The surface covered by the nanobody was a strand-rich face of a DUF3284 domain-containing protein from Listeria. Its middle was greasy and aromatic, while charged and polar residues lay around it. Every structure was computed, and the effect of each sequence change was inferred from how favorably a structure prediction model rated the interface; nothing was measured.

Target sequence: MIPIKKIHLFLDKFFGEIQNYTEKDYGKRFDGIENMANESILQEMKGAGSEVETASHNIEFENKLTGLTVYQDREKPLHFFIKMELEYHTKTFENKSYFLAEVTLQKQKEDYFMTNYTALGSIQQTTEA

Starting nanobody: QVQLVESGGGSVQAGGSLRLSCAASGSTSGISVYGWFRQAPGKEREGVAALLVSSGREYYADSVKGRFTVSLDNAKNTVYLQMNSLKPEDTALYYCAAYPRDPSGGRPRELDMYWGQGTQVTVSA

Predicted starting complex, target first:
Amino acid sequence: MIPIKKIHLFLDKFFGEIQNYTEKDYGKRFDGIENMANESILQEMKGAGSEVETASHNIEFENKLTGLTVYQDREKPLHFFIKMELEYHTKTFENKSYFLAEVTLQKQKEDYFMTNYTALGSIQQTTEA
Amino acid sequence: QVQLVESGGGSVQAGGSLRLSCAASGSTSGISVYGWFRQAPGKEREGVAALLVSSGREYYADSVKGRFTVSLDNAKNTVYLQMNSLKPEDTALYYCAAYPRDPSGGRPRELDMYWGQGTQVTVSA
Repeated sequence: MIPIKKIHLFLDKFFGEIQNYTEKDYGKRFDGIENMANESILQEMKGAGSEVETASHNIEFENKLTGLTVYQDREKPLHFFIKMELEYHTKTFENKSYFLAEVTLQKQKEDYFMTNYTALGSIQQTTEA
Repeated sequence: QVQLVESGGGSVQAGGSLRLSCAASGSTSGISVYGWFRQAPGKEREGVAALLVSSGREYYADSVKGRFTVSLDNAKNTVYLQMNSLKPEDTALYYCAAYPRDPSGGRPRELDMYWGQGTQVTVSA
């Protein structure tokens, strides 16, 4: 039996650190999760976010992880598909989106460690003009 | 741009089986994930199953794993949900959904999930 509640808690912590941020702490998103995944995964995620533009420090923004759904692979016990629900806003803009990914975890004693991460894309529900 | 039409719903007694179909038409080559969702009266819509098009991997909610099977017939652009060992708790309006692939990888434009209109499944004790 897969301890799905423990898995969900691990993923909530991991993606909560990455997806809950403001302009003030965006650069620190990975500080609390360095021991939760392979370095190559963390570097990939850091590179994908590098254009969230330290140059745009002049605006206030916030991103929130408002939901996380975990689905189990049919056969492989530590392989998951996840759907993240995200809300992003600034003073003048608001957006809700879904982010989809596959993750693979490895059990380490009583905790977990991410060994594979594949981003499948995001779906934006942007406000129409 | 993508239309999804569900069919195959109906009434069945507990322990029975049903097979739902979701015919996809339009620009289906850009779909990365097909999903099945359900919503029972008075409850939030919940994910049931997902199928990743590129890998063929199947994923399931804990509540249906081992009883439900999602599949895709590429030739017909039709997604199926085989539901076995049905329980009264499975009673819901079932929706097919499709997630488009984000070709940019980082800054998606105006993209929505595609949804069907739903098909009712009723499981009596």

Residues were numbered sequentially along each chain as shown, not by an antibody scheme.

In the starting model, binder Y59, in CDR2, lay across target Y71, Q72, D73, F80 and F81 and hydrogen-bonded to target E102. Binder V33, A50 and L52 also packed against F81. Around them, binder R57 formed a salt bridge with target E102, and binder E58 formed one with target R74. The framework residues Y60, D62 and K65 hydrogen-bonded to target Q72, Y60 through its backbone. From CDR3, binder Y99 met target L100 and I123, and binder L111 paired backbone to backbone with target Q124. This design was the first parent.

The first mutant combined L52I and V53A in CDR2 with R107N in CDR3. The modelled interface improved, and all three swaps were carried into the new parent. Binder L52 had packed on target F81, E102 and L120, whereas I52 kept only F81. Position 53 had no steady target contact before or after, and R107 lost a marginal touch on target E51. These contacts do not explain the gain, nor can it be assigned to one swap.

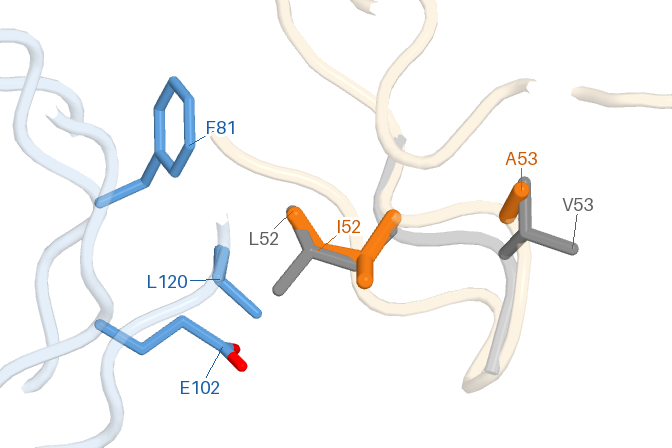
Close-up of L52I and V53A, with the old side chains in gray, the new ones in orange and target residues F81, E102 and L120 in blue. Only one of the repeated predictions is pictured each time, with dashes for its possible hydrogen bonds; the text counts only contacts that most of the models share.

Y99F, G106L and P108R were then made together in CDR3. This mutant ranked far lower, so the parent stayed. F99 still packed on target L100 and picked up I123, but lost the parent's contact with K83. L106 only grazed target A48 and F99, R108 reached nothing, and binder D62 lost its packing on target I4. One possible reason is that a bulky leucine suited the loop less well than glycine, though the swaps were not separated.

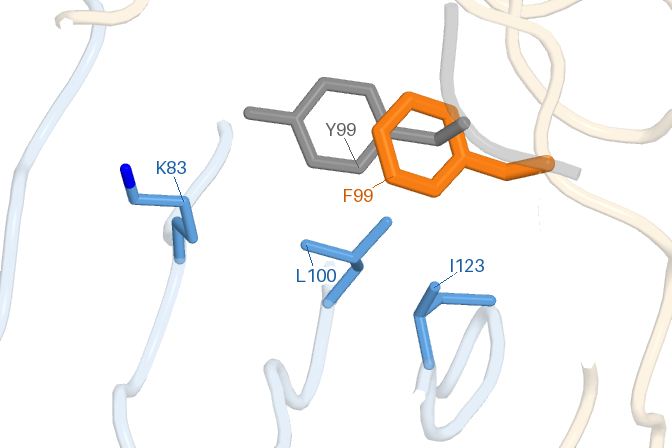
Close-up of Y99F, with target residues K83, L100 and I123.

The following mutant carried S54K in CDR2 and G105S and E110P in CDR3. The modelled interaction got weaker, and the parent was kept. Positions 54 and 105 had no steady target contact in either model. Binder E110 had hydrogen-bonded to target N95; P110 packed on target Q124 instead. Losing that polar contact may have contributed, since proline's side chain cannot hydrogen-bond, but the three swaps were tested only together.

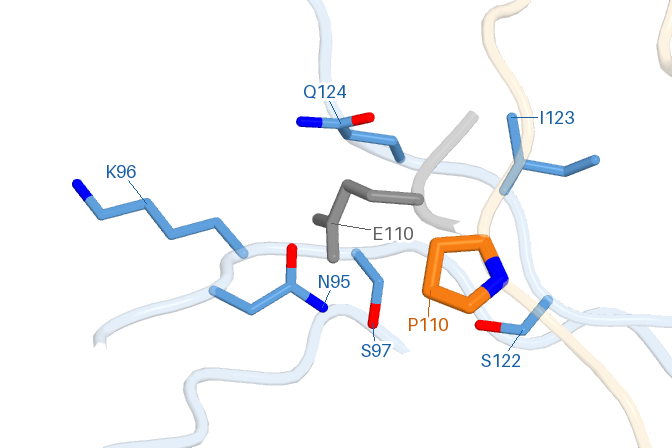
Close-up of E110P, with target residues N95, K96, S97, S122, I123 and Q124.

P100A, in CDR3, was tested alone. It was predicted to be strongly advantageous and became part of the parent. Neither the proline nor the alanine had a steady target contact, so any benefit was indirect. Elsewhere in the loop, binder R109 and L111 gained backbone hydrogen bonds with target S122, and L111 packed on target G121. Binder Y99 lost K83, and M113 lost Y98. Alanine restricts the backbone less than proline, which may have let the loop settle better.

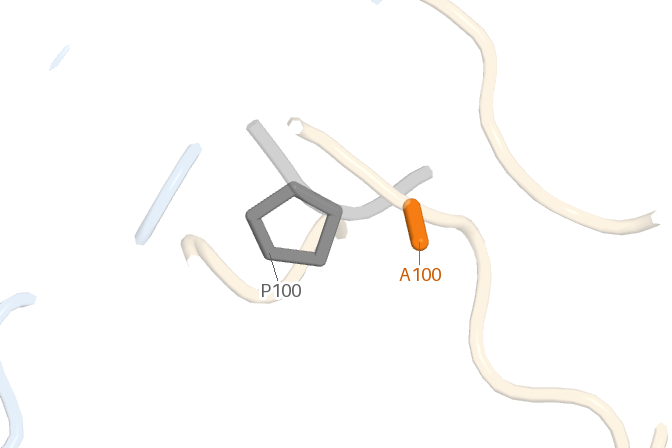
Close-up of P100A, where no target residue is close enough to be drawn.

The next mutant joined Y59F in CDR2 to R109S and L111E in CDR3. Together they were predicted to be severely damaging, and the parent was retained. F59 kept the tyrosine's packing and added target H79, but lost the hydrogen bond to E102. S109 lost the backbone bond with target S122. L111 had packed on target G121 and I123 and bonded to S122 through its backbone; E111 merely brushed L120, G121 and S122. A charged side chain probably suited this greasy spot poorly, though the other losses could also have mattered.

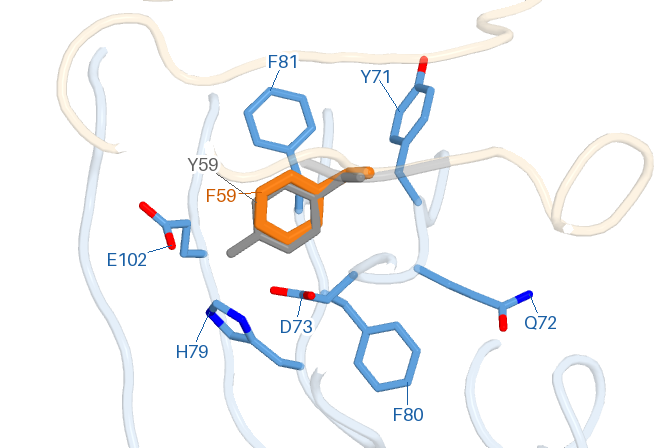
Close-up of Y59F, with target residues Y71, Q72, D73, H79, F80, F81 and E102.

R57N and Y59H in CDR2 were combined with L111T in CDR3. The modelled interface deteriorated sharply, leaving the parent in place. The model no longer placed the binder with confidence, so the new contacts could not be read. At stake were the parent's R57 salt bridge with target E102, the broad contact made by Y59, and L111's packing on target G121 and I123. Losing the positive charge at 57 may have contributed, but no single swap can be blamed.

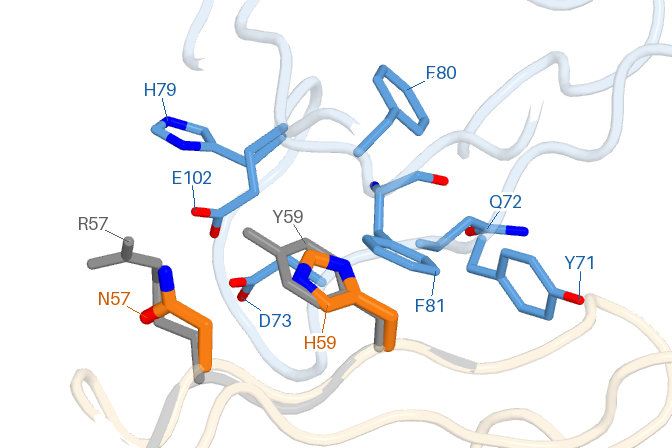
Close-up of Y59H and R57N, with the mutant laid onto the earlier design's pose and target residues Y71, Q72, D73, H79, F80, F81 and E102.

Y59V put a small aliphatic side chain at the center of the CDR2 contact, with no other change. This swap alone was expected to hurt badly, and the parent did not change. The parent's Y59 packed on six target residues, Y71, Q72, D73, F80, F81 and E102, and hydrogen-bonded to the last. With valine, no reliable placement emerged. The likely reason is that valine has neither the aromatic ring to cover this surface nor a hydroxyl to hydrogen-bond.

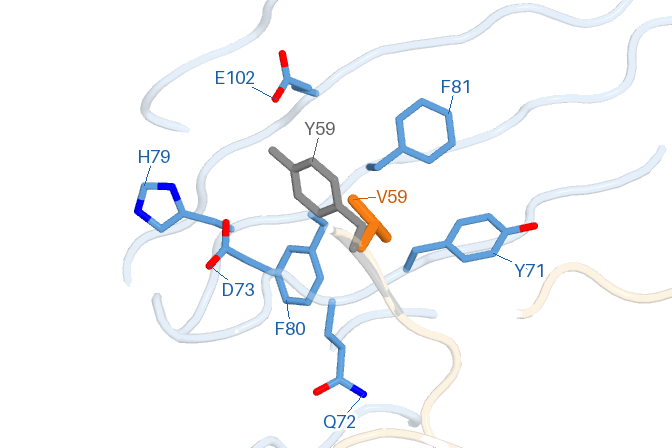
Close-up of Y59V, with the mutant laid onto the earlier design's pose and target residues Y71, Q72, D73, H79, F80, F81 and E102.

E58Y in CDR2 was made with Y99V and L111I in CDR3. The mutant ranked much lower than the parent, which remained the reference. Y58 kept the backbone hydrogen bond with target R74 but lost the salt bridge and side-chain packing. V99 still met target L100 and I123, and I111 kept its contacts and added S122. Binder R57 turned from target E102 to D73, and V33 left F81. Tyrosine cannot replace glutamate's negative charge opposite R74, a plausible part of the loss in this combined test.

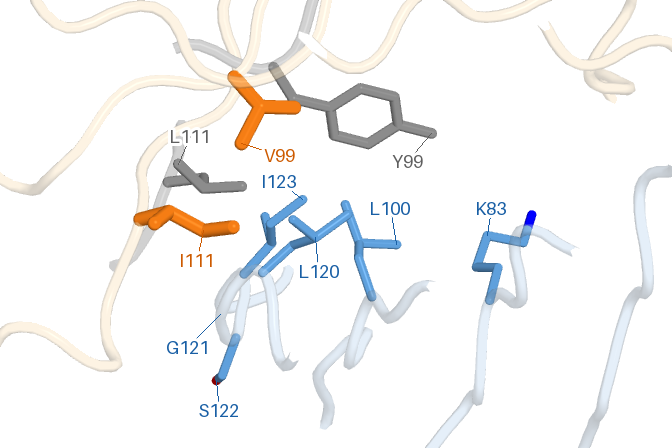
Close-up of L111I and Y99V, with target residues K83, L100, L120, G121, S122 and I123.

L111Y was a single swap in CDR3. On its own it made the modelled interaction much weaker, and leucine stayed in the parent. Y111 held on to target G121 and to the backbone hydrogen bond with S122, but no longer packed on I123. The larger, more polar side chain probably fitted this small greasy contact less well than leucine.

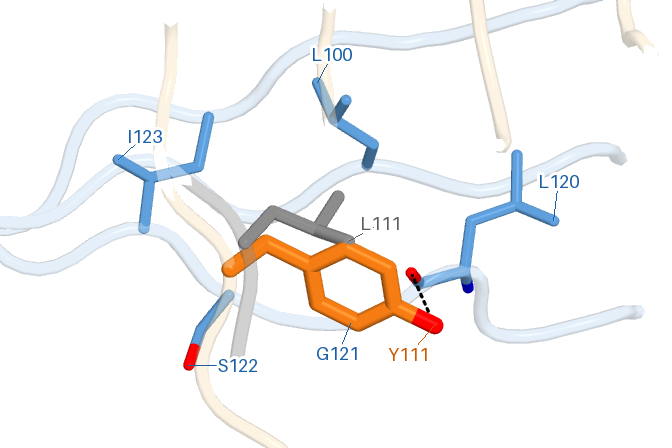
Close-up of L111Y, with target residues L100, L120, G121, S122 and I123.

S32V in CDR1 was combined with R109L and E110V in CDR3. The set was predicted to be tolerated, with essentially no change, and the parent was kept. V32 gained packing on target L120, and L109 gained packing on G121 while keeping its backbone bond with S122. V110 grazed S122, where E110 had grazed both S122 and Q124. The extra greasy contacts brought no predicted advantage, perhaps because they were small.

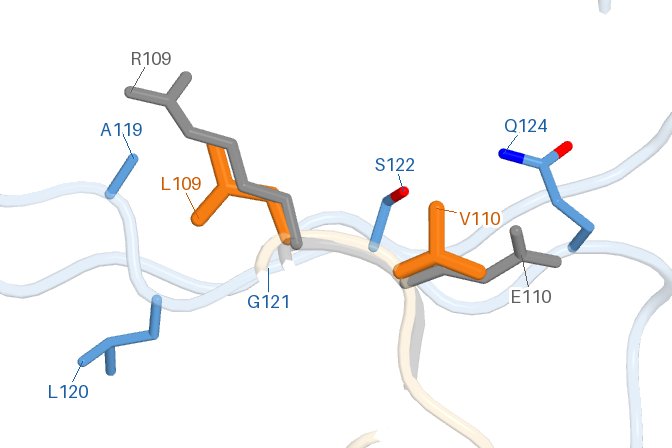
Close-up of R109L and E110V, with target residues A119, L120, G121, S122 and Q124.

E110I, again in CDR3, was made by itself. The modelled interaction was about as strong as before, and the parent stayed as it was. Isoleucine, like glutamate, made only marginal contact with target S122 and Q124. Binder R57 gained a salt bridge with target D73 and a hydrogen bond to H79, without a visible benefit. With so little contact at 110, its charge probably mattered little here.

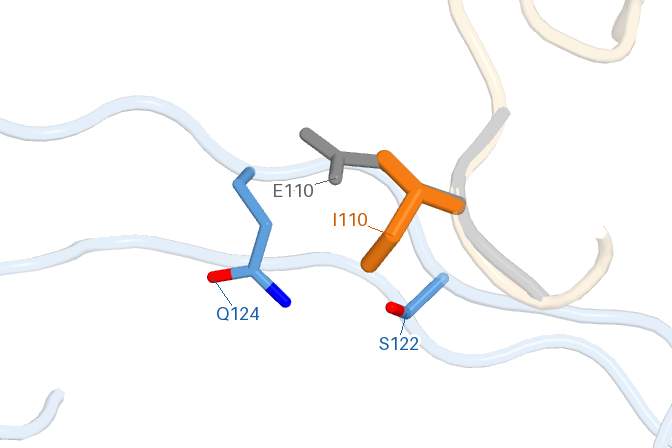
Close-up of E110I, with target residues S122 and Q124.

R57K in CDR2 was joined by E110N and L111P in CDR3. This mutant was predicted to be strongly damaging and was not carried forward. K57 only skimmed target E102, losing the salt bridge, and N110 had no steady contact. P111 left G121, I123 and S122 for target T126, while R109 lost its backbone bond with S122. New contacts from binder D112 to I123 and Q124, and from M113 to Y98, did not compensate. Proline's stiff backbone may have disturbed this stretch, but the swaps were not separated.

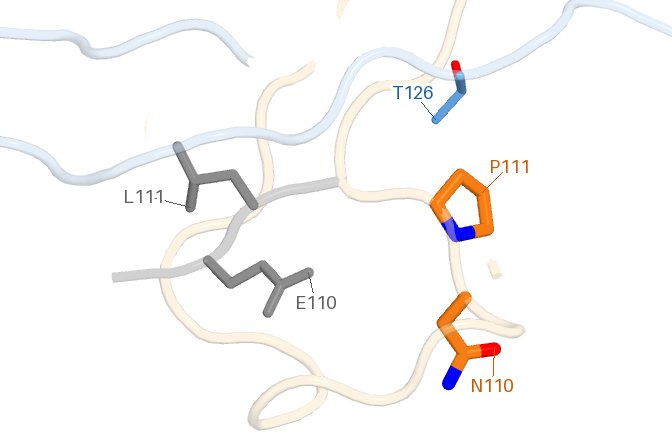
Close-up of L111P and E110N, with the old binder laid onto the new pose and target residue T126.

I52V in CDR2 was paired with R109L and L111E in CDR3. The combination was expected to hurt a great deal, so the parent held. V52 made only slight contact with target F81, E102 and L120, where I52 had packed on F81 and E102. L109 still hydrogen-bonded to target S122 through its backbone. E111 also kept its backbone bond with S122, but lost the packing on G121 and I123. A charge in place of a greasy side chain is again a likely contributor, with the smaller valine a possible second.

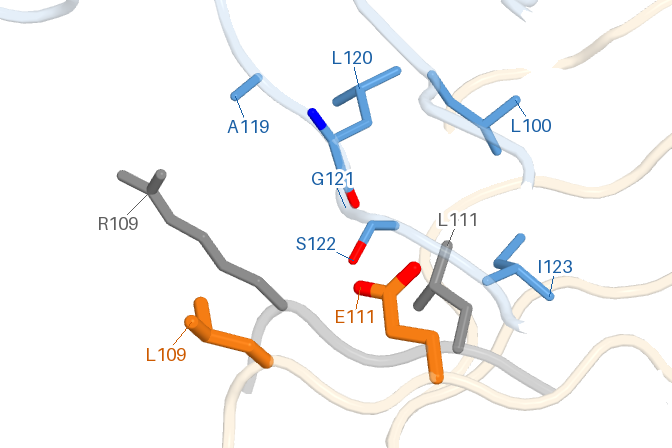
Close-up of L111E and R109L, with target residues L100, A119, L120, G121, S122 and I123.

Y59H in CDR2 was combined with Y99M and L111Y in CDR3. The modelled interface deteriorated greatly, and the parent was unchanged. The binder settled in a different pose: H59 packed on target L100, L120, G121 and S122 and hydrogen-bonded to the backbone of Y98. M99 moved to target Y71 and F81, and Y111 to T69 and Y71, with a backbone bond to Q72. Histidine's smaller ring may have anchored the original pose less well, but the shift cannot be pinned on one swap.

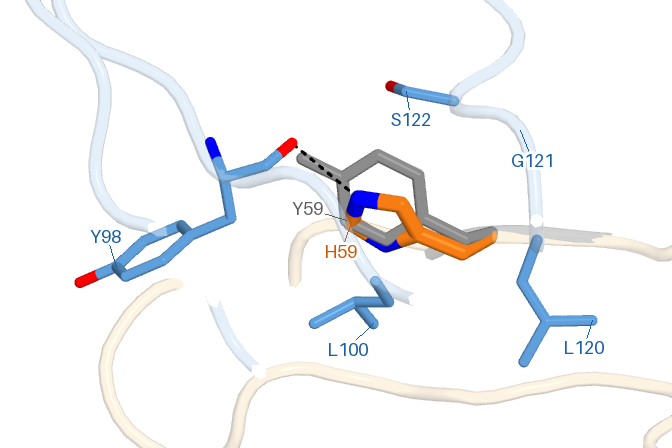
Close-up of Y59H, with the old binder laid onto the new pose and target residues Y98, L100, L120, G121 and S122.

Y59H was also made with R109Y and L111I in CDR3. This mutant ranked far below the parent, which was kept. H59 packed on target Y71, D73, F80 and F81 and hydrogen-bonded to the backbone of F81, but lost Q72 and E102. Y109 added packing on G121 and kept its backbone bond with S122, and I111 preserved the leucine's contacts. Binder E58 no longer packed on R74. Histidine's smaller reach is the likeliest reason, though not an isolated one.

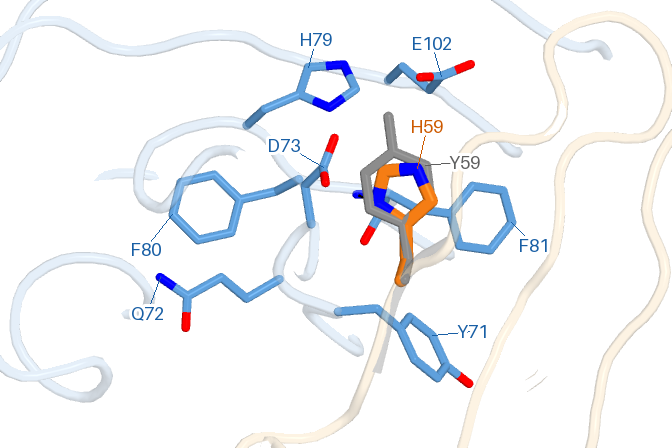
Close-up of Y59H, with target residues Y71, Q72, D73, H79, F80, F81 and E102.

The best design therefore carried L52I, V53A, P100A and R107N, and was predicted to be far better than the starting nanobody.

Final nanobody: QVQLVESGGGSVQAGGSLRLSCAASGSTSGISVYGWFRQAPGKEREGVAALIASSGREYYADSVKGRFTVSLDNAKNTVYLQMNSLKPEDTALYYCAAYARDPSGGNPRELDMYWGQGTQVTVSA

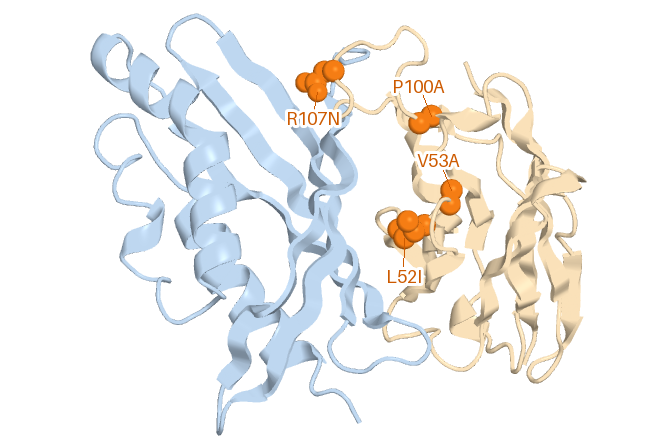
The whole final complex, with the target in pale blue, the binder in pale orange and the side chains that differ from the start as orange spheres.

For this target, the predictions favor a tyrosine at binder position 59, whose ring covers Y71, F80 and F81 while it hydrogen-bonds to E102. Valine alone was predicted to be very damaging there; phenylalanine and histidine appeared only in combinations that also ranked far lower. Position 111 favors leucine against G121 and I123. Tyrosine alone was expected to hurt badly, and glutamate, threonine and proline are best avoided, though they were never tested alone. Isoleucine kept the contacts, but its own effect remains unresolved.

Around this core, a negative charge at 58 facing target R74 and a positive charge at 57 facing E102 look useful, but neither was tested in isolation. At 52, a greasy side chain suits F81, and isoleucine came in with a favorable set. D62 and K65, which offer polar side chains to Q72, were never varied. Alanine is favored over proline at 100, apparently through the loop rather than direct contact. Position 109 seems to contribute mainly through its backbone, since leucine was tolerated there in one combination, and 110 tolerated isoleucine alone. Added contacts at such positions did not reliably improve the prediction; keeping the central tyrosine and leucine mattered more.